Designing a minibinder against Sutterella LolA

The starting design was a 63-residue minibinder that laid two helices against LolA, the outer membrane lipoprotein carrier protein of Sutterella. All structures here were computed rather than measured, as was every verdict on whether a mutation helped or hurt binding.

Target sequence: MTAHPNRCLVRTFTALALAAALPFAAHSSACASDAPPAAAEVATLPAFDAMPAGSSEELQKLLAPLAAAHVSGGFEERRTVPGFPKPMVTTGVFEVAGERLFWRAEKPFPSVMTVGPEGVVIESGGEKQMLASADVPAAGRIAELLTGVLSGRFDALTALFDVRARRAGDGVCAAAKPRAAELAQYVGEIRAAGRTHVEHIELLSPQGDRTEILFSGVSARR

Starting binder: DRKKQIAKRRFEKKLDFYKSQLKNLKKDREDESEEEREERKERIKEARAFLKEMEKQFREVFD

Modelled complex:
């Protein structure tokens, strides 16, 4: 109920969590045009099975460099569906502050996702939808997990996912598989990498969809 | 054959979703500045091109 200005930071939302659970992420017109040449071929992140298992303490230590109290920037999301020759590309901006995520897809279709303690709000195509975690369990939980990953609070991730991580050069890479069959219907594997913030995420669906997210122009504050 | 039918239905749902998004993008906006209207026109053009390419890919894969 509170006044609208109190939620200005949470007004624009992401299709990322919806893309993982609801495959209707906004897309750019890149399908008919220039996929960037070799630069658009993003190296696949290390797979979960190729990483060592570790204790919760070791994981928190390895992942600590990615933690930020505030992070914002641009994103490019590339979604590849098996059987279709061209990726669906979406671009936009995001911001994470505390437990709040703002994810605004701008092209080709505008959409906004806001994640906060009161739930997930999605605005797409001129419609708003308030999602409580219980009402859309997988999508809401994935949005909350993304918020935690981007802010470096991995508590919810390790509670719901088996997580492995290792050093990669001057940074870290991590991969996660869901513990619960309920989540495994929507997420096959999550991969992430970065040095001082998350720079690259891969989401693999059980159906073989691959979503690659590259972050750019990132401003991070610990 | 069953896998192909499942893939076809999934793609059709994506097409319907994006057609709905295009329809909503084309709806009149109150309090829209001239600059915002021009930006929306460009996004409509981009979205139409995206849908045209998706329909082309659908035909190529399933016919």
């Amino acid at each position: 109920m509170t006044a609208h200005p109190n939620r200005c930071l949470v007004r624009t939302f992401t299709a990322l969590a919806l893309a993982a659970a609801l495959p209707f992420a906004a897309h750019s017109s890149a399908c008919a045009s220039d996929a960037p040449p070799a630069a658009a071929e993003v190296a696949t992140l290390p797979a979960f099975d190729a990483m060592p298992a570790g204790s919760s303490e070791e994981l928190q230590k390895l992942l600590a460099p990615l933690a930020a109290a505030h992070v914002s920037g641009g994103f490019e999301e590339r979604r590849t569906v098996p059987g279709f020759p061209k990726p669906m590309v979406t671009t936009g901006v995001f911001e994470v502050a505390g437990e709040r995520l703002f994810w605004r897809a701008e092209k080709p279709f505008p959409s906004v996702m806001t994640v906060g303690p009161e739930g997930v709000v999605i605005e797409s195509g001129g419609e708003k939808q308030m999602l409580a975690s219980a009402d859309v369990p997988a999508a809401g939980r994935i949005a909350e997990l993304l918020t935690g990953v981007l802010s470096g609070r991995f508590d919810a991730l390790t509670a719901l996912f088996d997580v492995r991580a290792r050093r990669a050069g001057d940074g870290v890479c991590a991969a996660a598989k869901p513990r619960a069959a309920e989540l495994a219907q929507y997420v096959g594997e999550i991969r992430a990498a970065g040095r001082t913030h998350v720079e690259h995420i891969e989401l693999l669906s059980p159906q073989g969809d691959r979503t690659e997210i590259l972050f750019s122009g990132v401003s991070a504050r610990r | 054959d069953r896998k192909k039918q499942i893939a076809k239905r999934r793609f059709e749902k994506k097409l319907d979703f994006y057609k709905s998004q295009l329809k909503n993008l084309k709806k009149d906006r109150e309090d829209e500045s001239e600059e915002e209207r021009e930006e929306r026109k460009e996004r409509i053009k981009e979205a139409r091109a995206f849908l045209k390419e998706m329909e082309k890919q659908f035909r190529e894969v399933f016919d």

The binder sat mainly on target loops. Its Y18, Q21, A47 and F50 gathered around target F109, while its F11, V61 and F62 touched target F84. Salt bridges joined binder R10 to target D209 and binder E53 to target K86.

The first round changed K to S at position 14 in helix 1, and A to M at 47 and E to Y at 53 in helix 2. Modeling suggested that the binder lost affinity. The mutations removed a positive charge near target R79, enlarged a small residue against target F109 and gave up the bridge to target K86. No reliable pose emerged to separate these effects, and the starting design was kept.

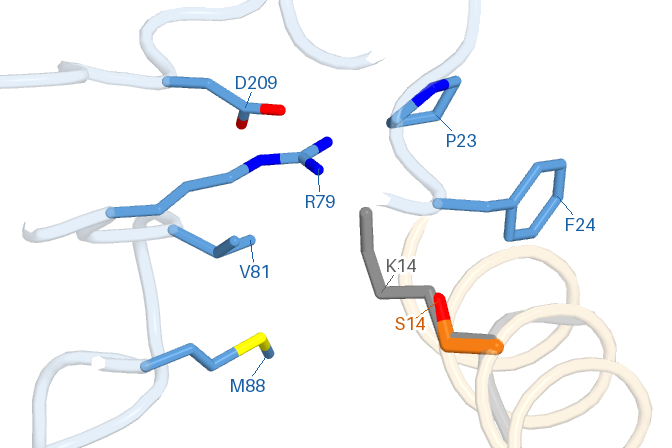
K to S at 14, laid onto the earlier pose near target R79, V81, M88 and D209, with the old side chain gray, the new one orange and target residues blue. In every panel, a dashed line is a polar contact in that particular model; the text follows the consensus of the predictions, so the two can differ.

With R to D at position 43 in helix 2, predicted recognition of the target was better. The arginine had hydrogen-bonded to the backbone of target E106. In a shifted pose, the aspartate formed a salt bridge with target K107 and touched P110, so an acid probably suited this lysine-bearing edge better. This became the best design so far.

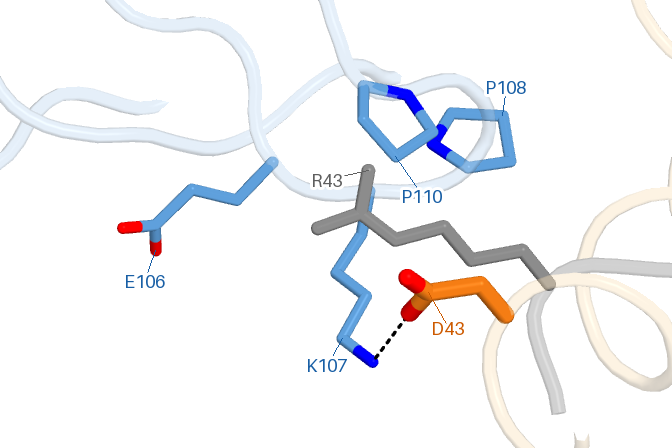
R to D at 43, with target E106, K107, P108 and P110.

Carrying F to L at position 11 and E to W at 42, the modeled complex appeared less stable than the best design so far. Binder F11 had rested on target F84, whereas E42 had no consistent partner. Losing the aromatic pairing may have mattered, but the variant could not be placed with confidence and was dropped.

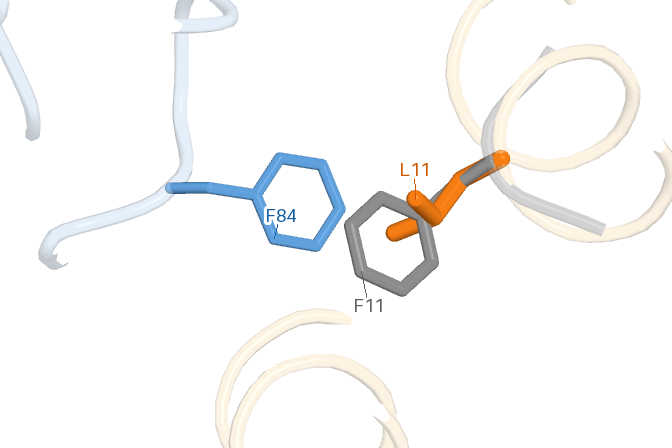
F to L at 11, laid onto the earlier pose beside target F84.

Calculations indicated that Q to Y at position 21 strongly disfavored complex formation. The glutamine had lain against target F109 and hydrogen-bonded to S124. The tyrosine variant found no dependable pose, perhaps because a rigid ring could not fit where a flexible polar chain had. Glutamine stayed.

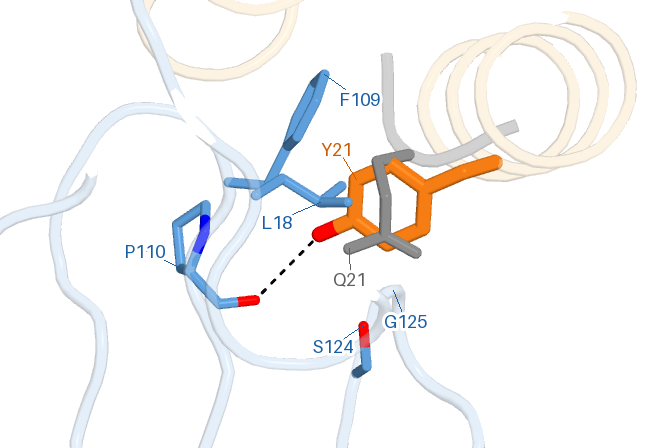
Q to Y at 21, with target F109, P110 and S124.

The predicted outcome of F to M at position 11 with L to P at 22 was a large loss in engagement. Binder L22 had only grazed target F109, but proline lacks the backbone NH a helix needs and may have distorted helix 1. The ring facing target F84 was also gone. The pose was uncertain, and neither mutation was kept.

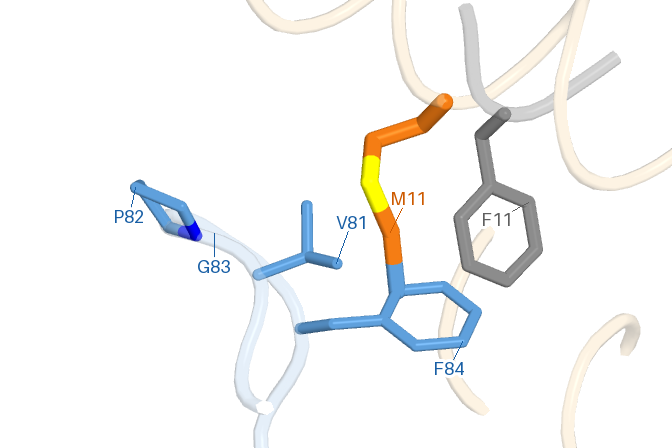
F to M at 11, with target V81, P82, G83 and F84.

For the variant with Q to R at position 21 and F to W at 62, computed affinity improved. Arginine preserved the contacts with target F109 and S124 and added a hydrogen bond to the backbone of P110, plausibly through its longer reach. Tryptophan lay on target F84 as phenylalanine had. Their shares of the gain were unclear, and both were carried forward.

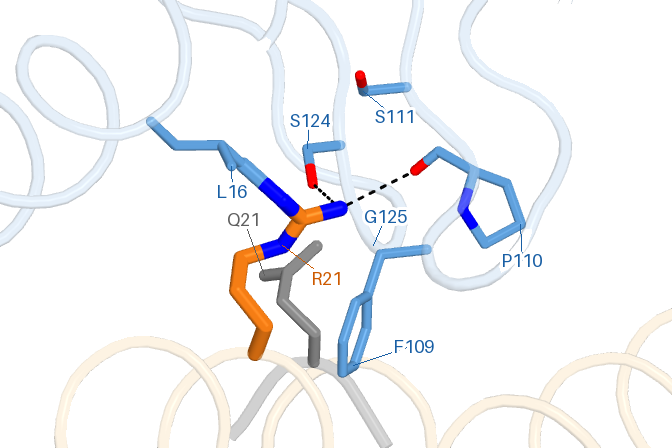
Q to R at 21, with target F109, P110 and S124.

Modeling suggested that F to L at position 11, L to M at 51 and F to Y at 58 together lowered affinity. All three kept their target partners: V81 and F84 for L11, which also reached G83, F109 for M51, and F84 for Y58. Nearby, binder Q57 and V61 slipped off target F84 as M54 moved onto it. The contacts gave no clear cause, and the set was discarded.

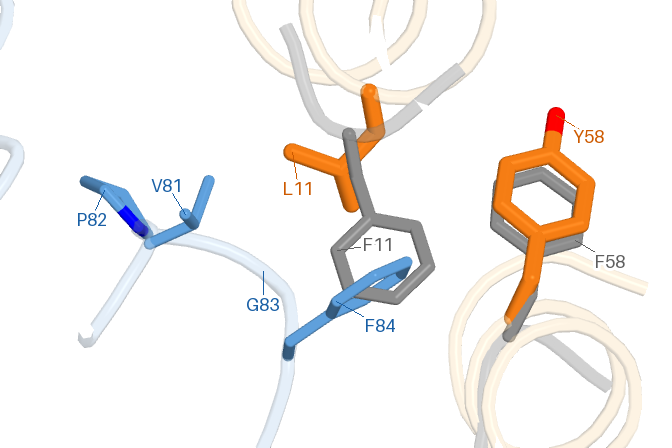
F to L at 11 and F to Y at 58, with target V81, G83 and F84.

With G in place of K at position 14, predicted recognition was poorer. In the best design so far, this lysine lay along target V81 and M88 and formed a salt bridge with D209. Glycine held none of these, the pose moved, and binder F11 lost target V81. The lysine was retained, its length and charge both apparently useful.

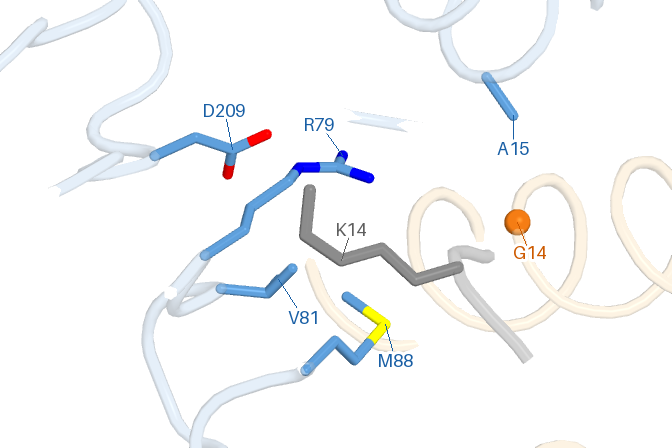
K to G at 14, with target R79, V81, M88 and D209.

With F to W at position 11 and F to K at 17, the modeled complex appeared much less stable. Tryptophan added target M88 to the existing V81 and F84 contacts, but lysine abandoned target T12 and L16, which the old ring had covered. Binder R21 also lost its hydrogen bonds to target P110 and S124. Those losses probably outweighed the added packing, and the pair was rejected.

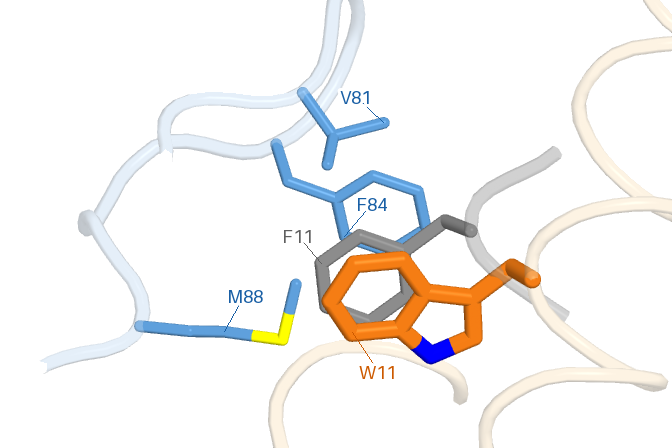
F to W at 11, with target V81, F84 and M88.

Calculations indicated that A to F at position 7 with L to W at 51 strongly disfavored the complex. The alanine had just brushed the target's V81 to F84 loop, and the new ring settled on P82. Tryptophan lost the leucine's contact with target F109, while binder F11 left target V81 and binder V61 and W62 left target F84. The added bulk may have disturbed the seating, and neither mutation stayed.

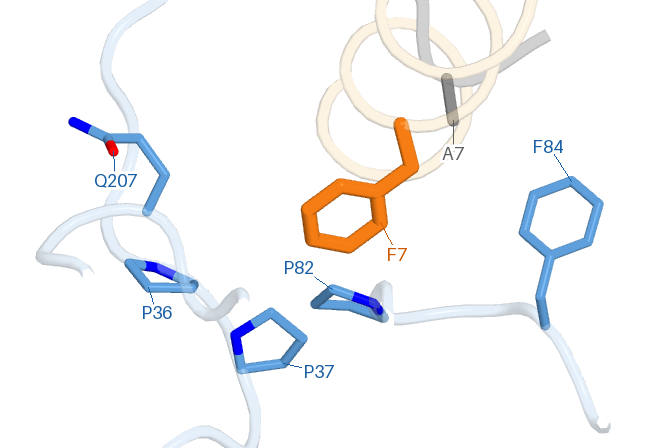
A to F at 7, with target P82, F84 and Q207.

The predicted outcome of F to Y at position 17 with E to D at 53 was an improvement. Tyrosine kept target L16 but not T12, and the shorter acid lost the bridge to target K86. Binder Q57 also left target P85. These contacts did not explain the gain, but the pair entered the best design so far.

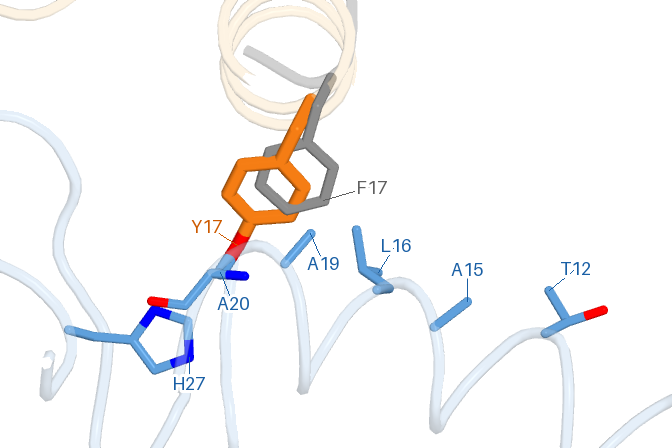
F to Y at 17, with target T12, A15 and L16.

For R to K at position 10 with Y to K at 18, computed affinity declined sharply. Binder K10 lost the bridge to target D209 and hardly reached Q207. Binder K18 still touched target F109, but replaced a hydrogen bond to target R79 with a positive charge that might repel it. Both were discarded.

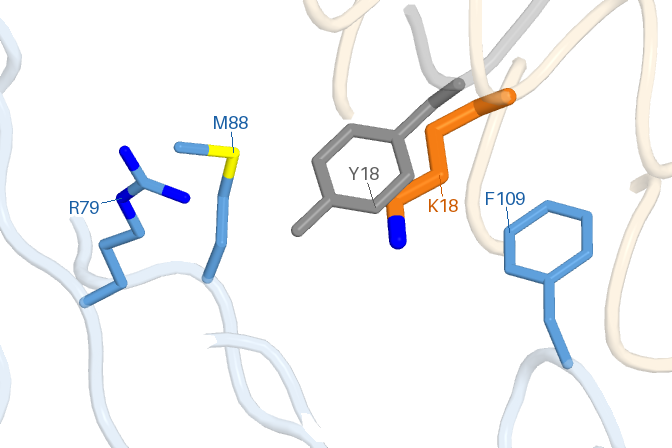
Y to K at 18, with target R79, M88 and F109.

Modeling suggested that affinity fell upon K to F at position 14, N to S at 24 and A to S at 47. The serines gained backbone hydrogen bonds, S24 to target G125 and S47 to target P108. Phenylalanine packed against target L16, R79, V81 and M88 but could not bridge to D209, which may have cost more than the new contacts returned. None was kept.

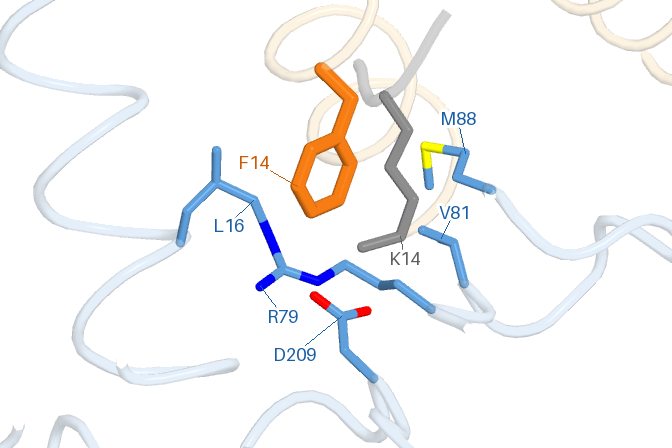
K to F at 14, with target L16, R79, V81, M88 and D209.

In the variant with R to H at position 10, K to R at 14 and F to Y at 50, predicted recognition was better. Histidine stayed on target Q207 and traded the D209 salt bridge for a hydrogen bond, while R14 kept its own bridge to that residue despite target R79 nearby. As the pose shifted, Y50 left target P108 and F109 to lie along F84, K86, P87 and M88, hydrogen-bonding to the K86 backbone, something a phenylalanine ring cannot do. Binder L25 reached target F109, and binder E46 lost target K107. The tyrosine was a plausible contributor, though never tested alone, and all three were carried forward.

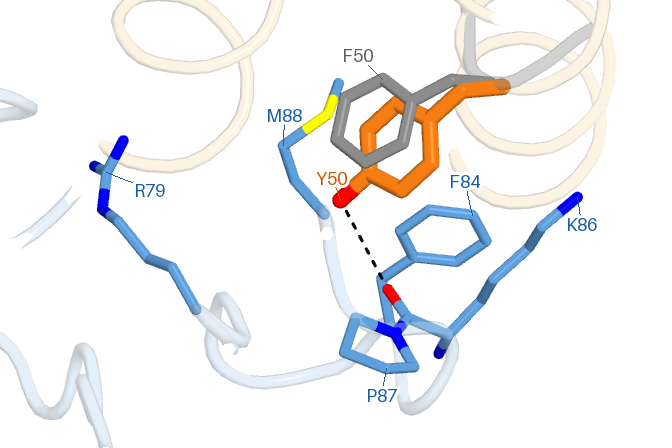
F to Y at 50, with the old binder laid onto the new pose beside target F84, K86, P87 and M88.

Carrying K to M at position 13 and R to H at 14, the modeled complex appeared far less stable. Methionine found target F13 where lysine had no steady partner, but histidine only skimmed target V81 and D209. The pose shifted, gaining some contacts while binder N24 and L25 lost target G125 and F109, respectively. A shorter, mostly uncharged residue at 14 was the likelier cause, and the variant was dropped.

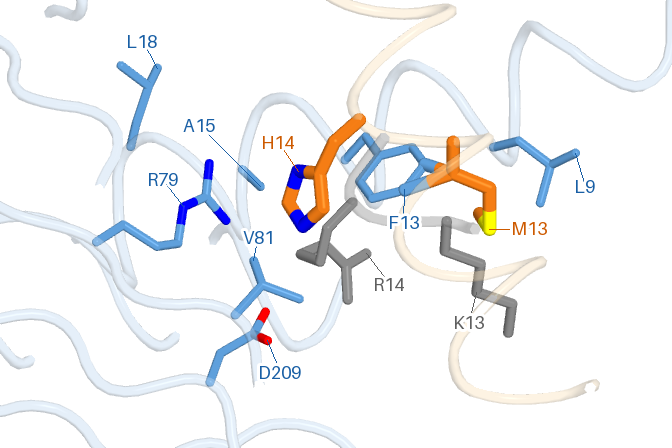
R to H at 14 and K to M at 13, with target F13, R79, V81 and D209.

The best design overall therefore carried H10, R14, Y17, R21, D43, Y50, D53 and W62. It was predicted to bind far better than the start, with a confidently modeled interface in which binder D53 bridged to target K86 and W62 made no steady contact.

Final binder: DRKKQIAKRHFEKRLDYYKSRLKNLKKDREDESEEEREERKEDIKEARAYLKDMEKQFREVWD

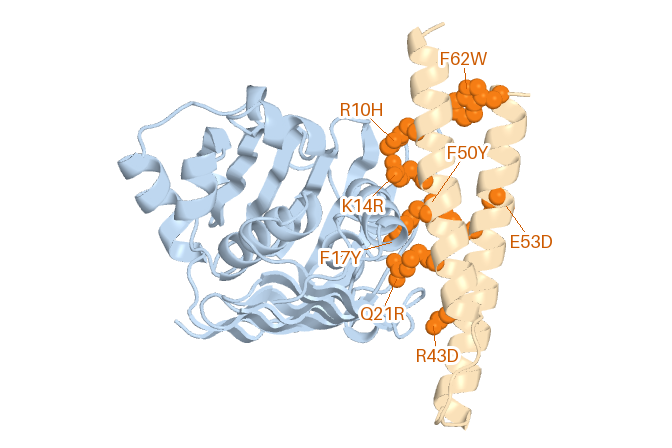
The final complex, with the target pale blue, the binder pale orange and side chains that differ from the start as orange spheres.

The predictions favored a binder that covered two aromatic target residues, F109 with binder Y18, R21, L25 and A47, and F84 with binder F11, Y50, M54 and Q57. Around these they favored a long basic residue at 14 for target D209, a hydrogen-bonding partner at 10 for the same acid, an acid at 43 for target K107, and an aromatic at 17 against target L16. Flexible polar chains suited position 21, and tyrosine at 50 could both pack and bond to the target backbone. The clearest things to avoid were tyrosine at 21 and glycine at 14. Replacing F11, putting lysine at 17 or 18, adding bulk at 7 or 51, and placing proline in helix 1 also fared poorly in the models, though only ever alongside other mutations.